User: The target is the transcription factor TFIIB cyclin-like domain-containing protein from a Nitrososphaeraceae archaeon.

Target sequence: MPLIDPVKCVLKLANKTGVSEKIKRAGIAYMKQVMDSNASAGRDPMGLAATVLYIACQNYGDRSRSQKYFADAAGISDVTIRNRYQELRRKILVYQHK

Starting nanobody, numbered sequentially along the chain: QVQLVESGGGSVQAGGSLRLSCAASGKTDSIRSFGWFRQAPGKEREGVAALLRLFEITYYADSVKGRFTVSLDNAKNTVYLQMNSLKPEDTALYYCAAQVSRIVVTLNKEEYDYWGQGTQVTVSA

Computed backbone of the complex, before any changes:
């Protein structure tokens, strides 16, 4: 059984939540960055997808959808998505190591 | 596949402000970071400010910290450089740059894949 592709999880969740095509494309690009930085290792792909789509929405000015909204759509808890957001930001900041 | 066009340059007296814009077009979804660079006559091109799109993480050269601010409008694919408290030593041709390959905020010009033609900033004493 091959591993679940986190990019496909972003597509599934984007389609379920009806985000714009710009936000969907941004979410895909962000997930690829997360995977390239090894920040995705050992994490549930659907939880990461919810987190990444939340970030994309915030970045494109769609503040109508909360972390809870994406958590519910992805079938995870509010606590899970909040922890993934903070963890991902920390890992990306550590990756920058200047 | 990515085009960058700078605007907003000009002449200003020391202490003044300018806001540079860099409009990106083409395969803009692939862009991971933007950078602002500058080159004064007879000098090497140097990094001024950079922004990583994911989490909008920024980094500045020591010479401009507190005076310059980089920002991004994702919907417009436009990155800005707000330059305040300008000094004659800020006089240079300012370039916008983009990179599509790494997840870093960096002032290393060799990390950037695409470049604009530049916009001139002249600060008189």
């Amino acid at each position: 059984m091959p591993l679940i592709d986190p990019v496909k999880c972003v597509l599934k969740l984007a389609n379920k939540t009806g985000v714009s095509e710009k936000i969907k494309r941004a979410g895909i690009a962000y997930m690829k960055q997360v995977m390239d930085s090894n920040a995705s290792a050992g994490r549930d792909p659907m939880g990461l997808a919810a987190t990444v789509l939340y970030i994309a929405c915030q970045n494109y000015g769609d503040r109508s959808r909360s972390q809870k909204y994406f958590a519910d759509a992805a079938g995870i808890s509010d606590v899970t998505i909040r922890n993934r957001y903070q963890e991902l930001r920390r890992k990306i900041l550590v990756y920058q190591h200047k | 596949q990515v085009q960058l066009v700078e605007s907003g340059g000009g002449s200003v007296q020391a202490g003044g402000s300018l806001r540079l814009s860099c409009a990106a077009s083409g395969k803009t979804d692939s862009i991971r970071s933007f950078g602002w660079f500058r080159q004064a006559p007879g000098k090497e091109r140097e990094g001024v400010a950079a922004l990583l799109r994911l989490f909008e993480i920024t980094y500045y050269a020591d010479s401009v910290k507190g005076r310059f601010t980089v920002s991004l409008d994702n919907a417009k694919n436009t990155v800005y450089l707000q330059m305040n408290s300008l000094k004659p030593e800020d006089t240079a041709l300012y370039y916008c740059a983009a990179q599509v390959s790494r997840i870093v905020v960096t002032l290393n010009k060799e990390e950037y894949d695409y470049w604009g033609q530049g916009t001139q900033v002249t600060v008189s004493a």

Expert: All structures and binding outcomes here are predictions from modeled complexes, not measurements.

User: Are the swaps F55E in CDR2 and V105Q in CDR3, made together, predicted to improve on the starting design?

Expert: No, they are a large step backward. Binder F55 originally rests against the target's helical residues I55, Y85, L88, R89 and I92, while binder V105 touches target Q96 and hydrogen-bonds to it through the backbone. The variant has no reliable pose. A charge in that largely oily patch is the likelier problem, but the trial does not separate the swaps. The starting design remains the baseline.

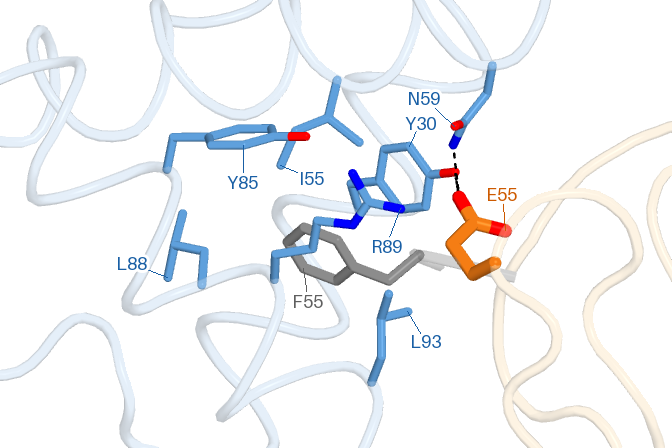
F55E near target I55, Y85, L88 and R89, with the old side chain gray, the new one orange and target residues blue. Each close-up shows one of several predicted models, with close polar atoms joined by dashes; only those that persist from model to model count as bonds in the text.

User: Does L54P, in CDR2, make the modeled binder stick better?

Expert: No, it makes predicted binding far worse. Binder L54 lies against target Y30, Q33 and I92, and with proline the complex cannot be modeled with confidence. Proline has less reach, lacks a backbone NH and restricts the loop's shape, any of which could explain the loss.

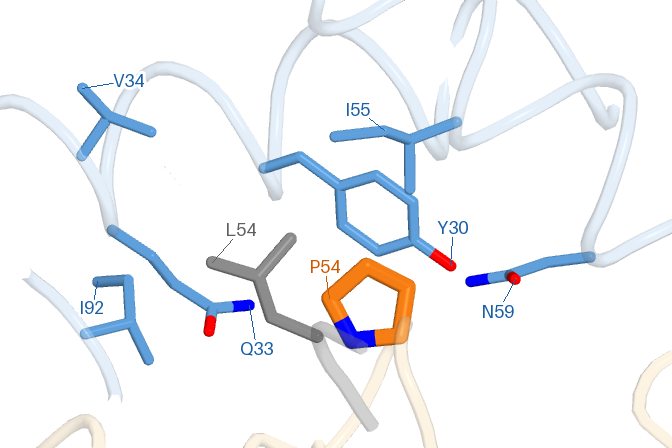
L54P overlaid on the earlier pose, near target Y30, Q33 and I92.

User: Is L54K with F55D bad news for predicted binding?

Expert: Yes, very bad news. Two hydrophobic binder residues that together cover the target from Y30 and I55 across to I92 become charged, and no dependable pose remains. Shedding the water around those charges is probably too costly, though neither swap can be blamed individually.

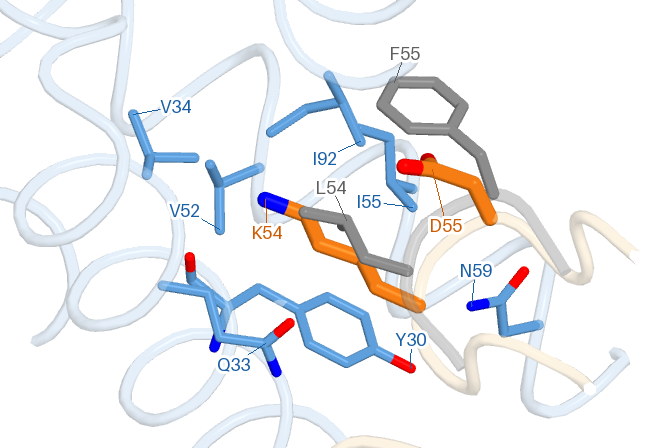
L54K and F55D overlaid on the earlier pose, near target Y30, I55 and I92.

User: Is predicted binding lower or higher after L54I?

Expert: Higher, and this becomes the baseline. Binder I54 keeps leucine's contacts with target Y30 and Q33, gives up target I92, and adds a backbone hydrogen bond to target N59. Isoleucine is just as hydrophobic but branches closer to the main chain, which may settle the loop where that bond can form.

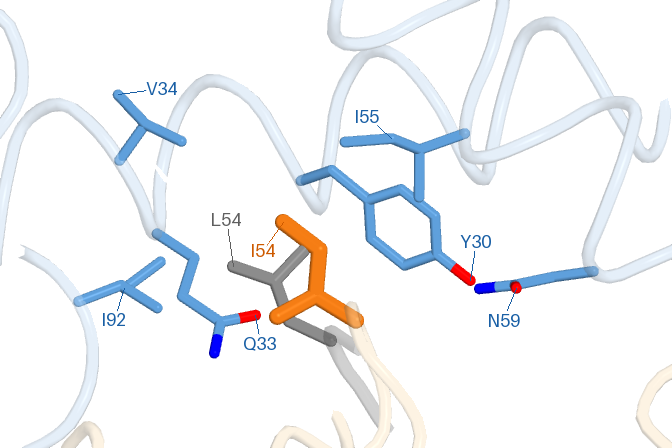
L54I beside target Y30, Q33, N59 and I92.

User: Does I54L, combined with I103L in CDR3, reduce the predicted hold on the target?

Expert: No, the hold is about the same, so the baseline stays. Binder L54 meets target Y30, I55 and I92 but loses Q33 and the bond to N59, and binder R53 loses its hydrogen bond to target Y60. Meanwhile binder L103 keeps target Q33 and S37, adding I92 and a backbone hydrogen bond to Q96. Losses in one loop may offset gains in the other.

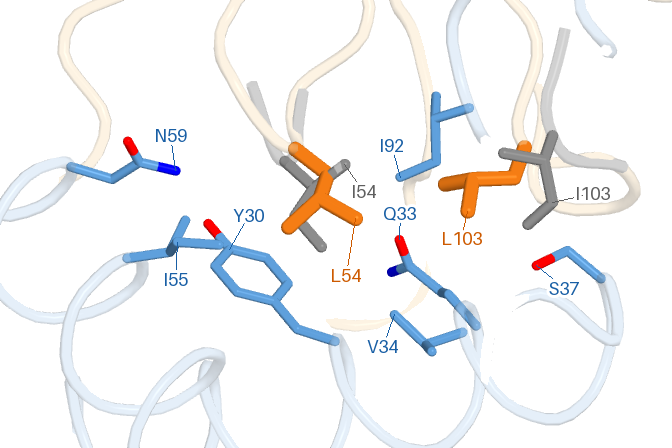
I54L and I103L among target Y30, Q33, S37, I55 and I92.

User: Can F55P be regarded as beneficial for predicted engagement of the target?

Expert: No, it is highly detrimental. The binder's phenyl ring normally spans target I55, Y85, L88, R89 and I92, and the proline variant finds no convincing placement. Proline is presumably too short to fill that space, and it may also distort CDR2.

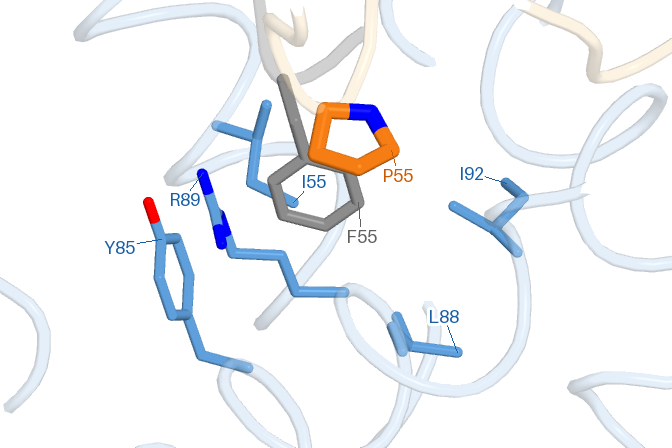
F55P overlaid on the earlier pose, near target I55, Y85, L88, R89 and I92.

User: Is V105I with E111D, both in CDR3, a predicted improvement on the baseline?

Expert: No, it is roughly equal and is not kept. In this baseline, binder V105 only grazes target Q96, and isoleucine merely brushes target V94, Y95 and Q96. Binder position 111 has no lasting contact with either acid. Conservative swaps at the margin seem to offer little.

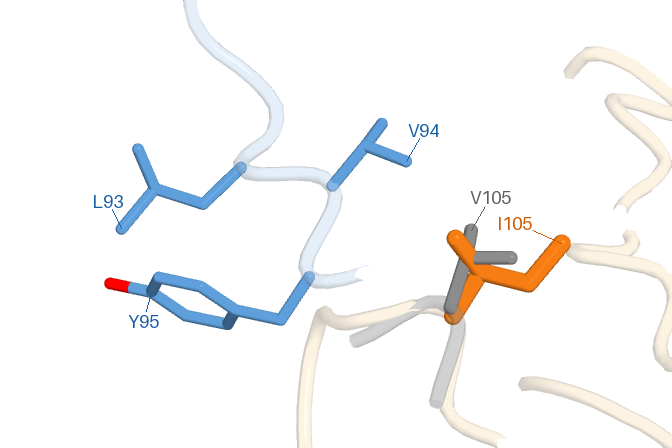
V105I near target L93, V94 and Y95.

User: Does I54T make the binder stick better in the predictions?

Expert: No, it makes predicted binding much worse. Binder I54 contacts target Y30 and Q33, with its backbone bonded to N59, whereas the threonine variant yields no trustworthy pose. Threonine shares isoleucine's branching but is smaller and polar, so the position appears to need hydrophobic bulk as well as shape.

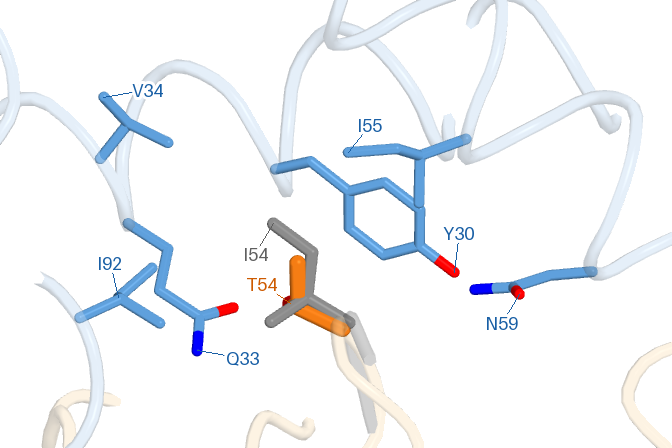
I54T overlaid on the earlier pose, near target Y30, Q33 and N59.

User: Is F55Y bad news for modeled binding?

Expert: Yes, very bad news. Tyrosine adds only a hydroxyl, yet the fit of binder F55 among target I55, Y85, L88, R89 and I92 gives way to an unresolved pose. The pocket may lack either room for the extra oxygen or a hydrogen-bonding partner for it.

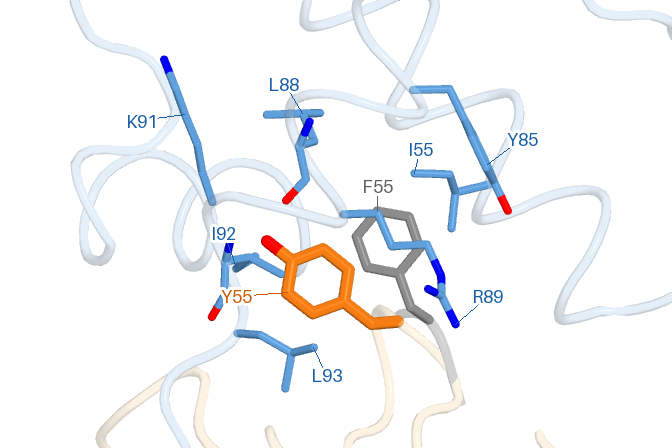
F55Y overlaid on the earlier pose, near target I55, Y85, L88, R89 and I92.

User: Is predicted binding lower or higher after D29Q, in CDR1?

Expert: Lower, so the aspartate stays. Binder D29 lies against target R25 and forms a salt bridge with it. Glutamine still touches R25 and adds hydrogen bonds to target Y60 and the backbone of target K22, but it carries no charge. Those neutral bonds apparently fail to make up for the ion pair.

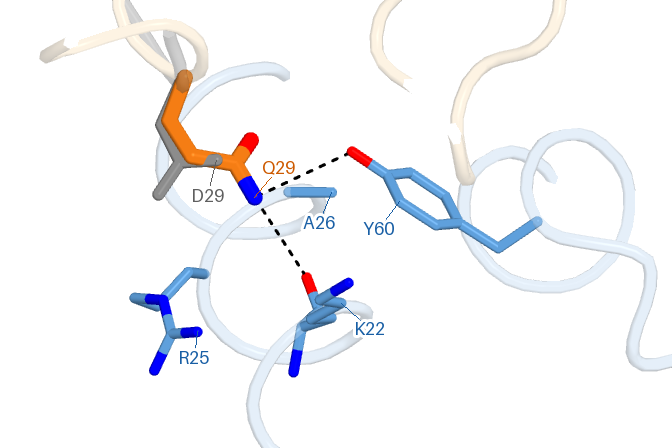
D29Q near target K22, R25 and Y60.

User: Does I103L on its own reduce the predicted hold?

Expert: No, the hold becomes firmer, and the swap joins I54 in the baseline. Binder I103 touches target Q33 and S37 at this stage. Leucine keeps both, reaches target I92 and Y95, and makes a backbone hydrogen bond to target Q96, recovering contacts that isoleucine has in the starting design. Branching farther from the backbone seems to suit this spot. The result also suggests that I54L cancels this benefit in the earlier pairing.

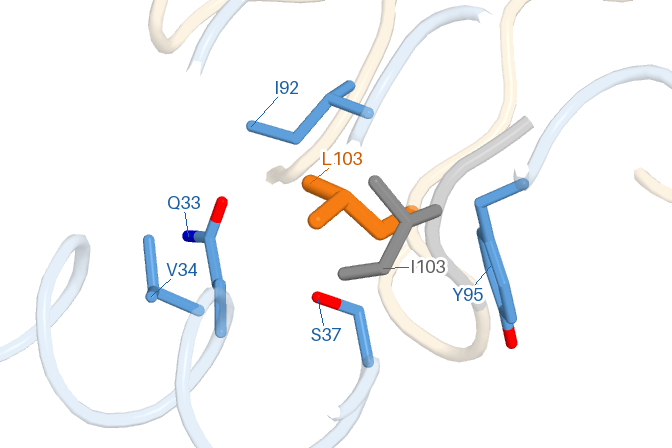
I103L among target Q33, S37, I92 and Y95.

User: Can E56D, in CDR2, be regarded as beneficial for modeled engagement?

Expert: No, it is inconsequential and is not carried forward. Binder E56 only skims target N59, and the shorter aspartate has no persistent contact. The charge is preserved, and such a faint touch probably contributes little.

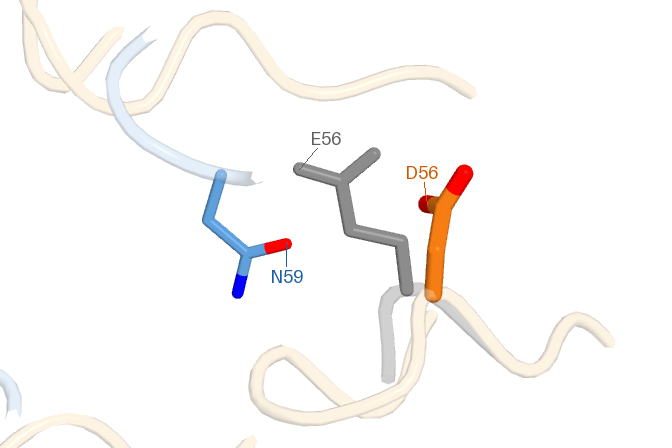
E56D near target N59.

User: Is R32Y in CDR1, together with R53V in CDR2, a predicted improvement on the baseline?

Expert: Yes, an improvement, and both swaps enter the baseline. Binder Y32 keeps arginine's contact with target Q33 and replaces its salt bridge to target D36 with a hydrogen bond. Binder V53 gives up a hydrogen bond to target Y60, retains the backbone bond to N59 and now leans on target Y30. Binder I31 also gains a backbone hydrogen bond to target Q33.

Replacing two long, flexible arginines may let the loops sit more snugly, although the credit cannot be divided. The salt bridge to target D36 is evidently dispensable in this combination.

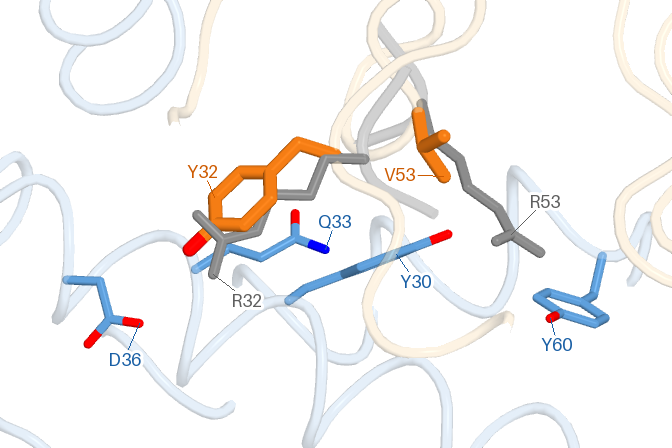
R32Y and R53V near target Y30, Q33, D36 and Y60.

User: Does L103G make the modeled binder stick better?

Expert: No, it makes predicted binding far worse. Binder L103 contacts target Q33, S37, I92 and Y95 and bonds to Q96, while glycine maintains none of this. The binder shifts, and the backbone hydrogen bonds from binder I31 to target Q33 and binder V105 to target Q96 vanish too. The leucine seems to be an anchor that keeps other contacts aligned.

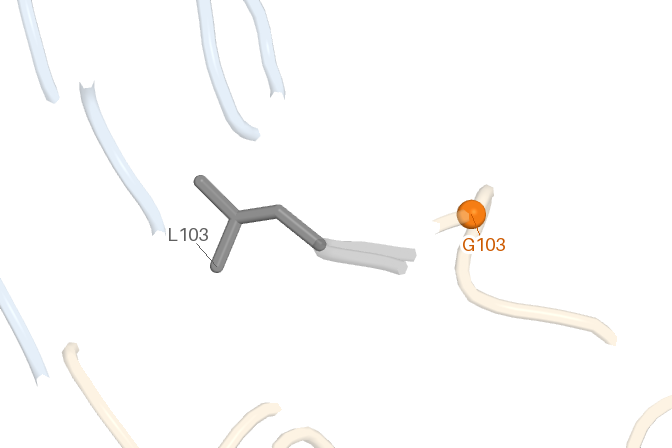
L103G with the old binder overlaid on the new pose and no target residue close enough to be drawn.

User: Is V104P, in CDR3, bad news for predicted binding?

Expert: Yes, very bad news. Binder V104 sits against target Y95 and Q96, but proline keeps only Q96 and the pose moves. Binder L103 loses target I92 and its bond to Q96, and binder I31 loses its bond to target Q33. Binder I54 picks up target Q33, apparently to little avail. Proline probably forces a backbone shape that dislodges the neighboring anchor.

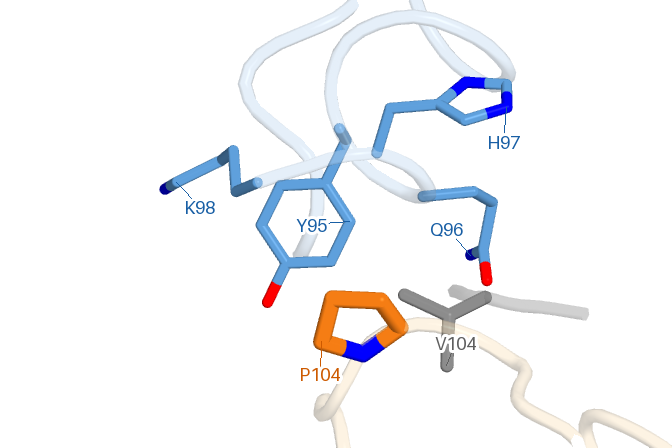
V104P near target Y95, Q96, H97 and K98.

User: Is predicted binding lower or higher after L52V with I57T, both in CDR2?

Expert: Lower, so neither is kept. Binder L52 makes only glancing contact with target I92 and Q96, and valine actually sits more firmly on I92. However, binder I57 rests on target L93, whereas threonine just brushes R89 and L93. Elsewhere, binder V53 loses target Y30, framework N74 stops nestling against target N59, and framework A75 loses its backbone hydrogen bond to target K22. Weaker hydrophobic cover of L93 is a plausible cause, but either swap could be responsible.

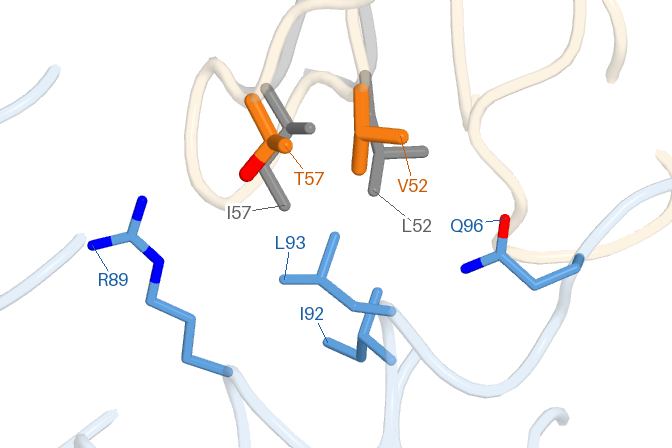
L52V and I57T near target R89, I92, L93 and Q96.

User: Does F55L reduce the predicted hold on the target?

Expert: No, the hold is essentially unaffected, and phenylalanine stays. Binder L55 preserves the contacts with target I55, Y85, R89 and I92, missing only L88. Given how tyrosine and proline fare, the pocket seems to need a sizeable nonpolar side chain but not necessarily an aromatic one.

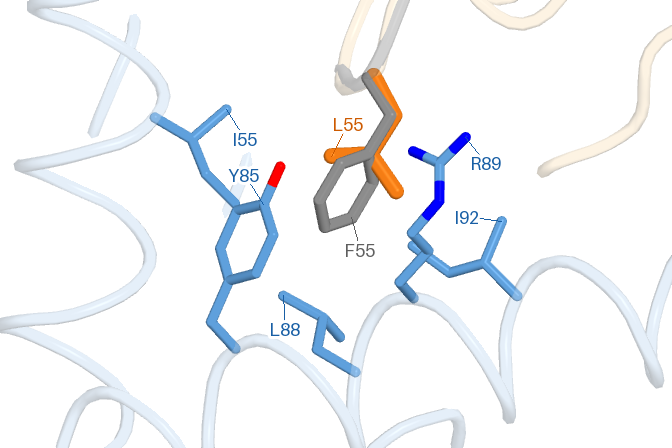
F55L among target I55, Y85, L88, R89 and I92.

User: Can F55I be regarded as beneficial for predicted engagement?

Expert: No, it makes little difference, and the baseline is unchanged. The binder's isoleucine touches target I55, R89 and I92 but not Y85 or L88. Binder V53 also loses target Y30, and binder A75 loses its bond to target K22. The contacts do not explain why these losses cost so little, though the pocket does keep a hydrophobic occupant.

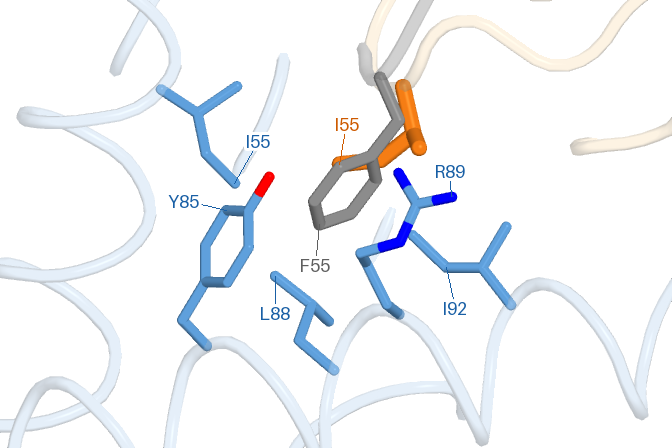
F55I among target I55, Y85, L88, R89 and I92.

User: Is L52W a predicted improvement on the baseline?

Expert: No, it is a large step backward. Tryptophan presses on target I92, where binder L52 only grazes I92 and Q96. But binder V53 loses both target Y30 and its backbone bond to N59, and binder L103 loses its bond to target Q96. The bulky ring probably crowds CDR2 and CDR3 out of position, gaining one contact at the expense of more useful ones.

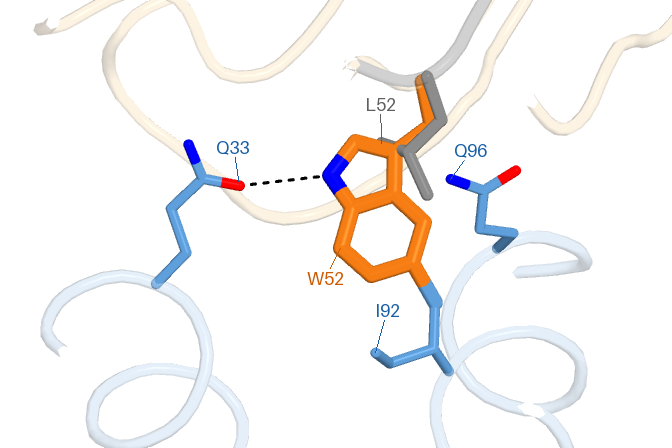
L52W near target Q33, I92 and Q96.

User: Which design is best overall?

Expert: The one carrying R32Y, R53V, L54I and I103L. It is predicted to bind far better than the starting nanobody, and its interface is modeled with confidence.

Final sequence: QVQLVESGGGSVQAGGSLRLSCAASGKTDSIYSFGWFRQAPGKEREGVAALLVIFEITYYADSVKGRFTVSLDNAKNTVYLQMNSLKPEDTALYYCAAQVSRLVVTLNKEEYDYWGQGTQVTVSA

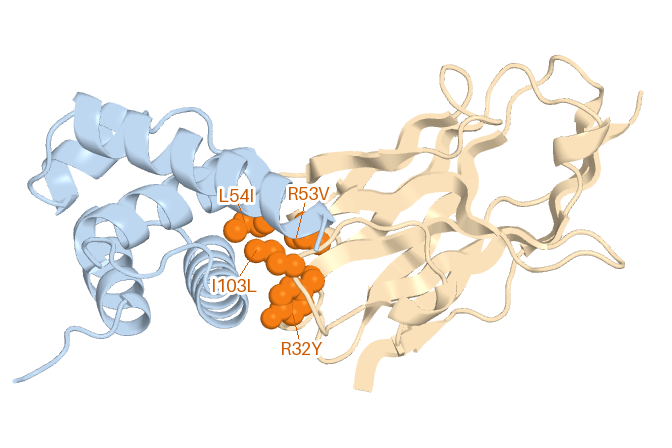
The whole final complex, with the target pale blue, the binder pale orange and side chains that differ from the start as orange spheres.

User: What does this target want from a binder?

Expert: The predictions favor well-fitted hydrophobic side chains at three binder positions. Position 55 fills the pocket of target I55, Y85, L88, R89 and I92, where phenylalanine, leucine and isoleucine do about equally well. Position 54 prefers isoleucine against target Y30, with its backbone bonded to target N59. Position 103 prefers leucine, spanning target Q33, S37, I92 and Y95, with its backbone bonded to target Q96.

Around these anchors, the models favor an acid at binder position 29 for target R25, and the pairing of binder Y32 and V53 facing target D36 and Y30. They also support keeping binder V104 against target Y95 and Q96 and, less certainly, binder I57 on target L93. Conservative swaps at binder 56, 105 and 111 change little.

The predictions argue against proline at binder 54, 55 or 104, glycine at 103, and tryptophan's bulk at 52. They also disfavor polarity at 54 and 55, where a hydroxyl-bearing replacement is enough to lose the modeled pose and every variant carrying a charge loses it too.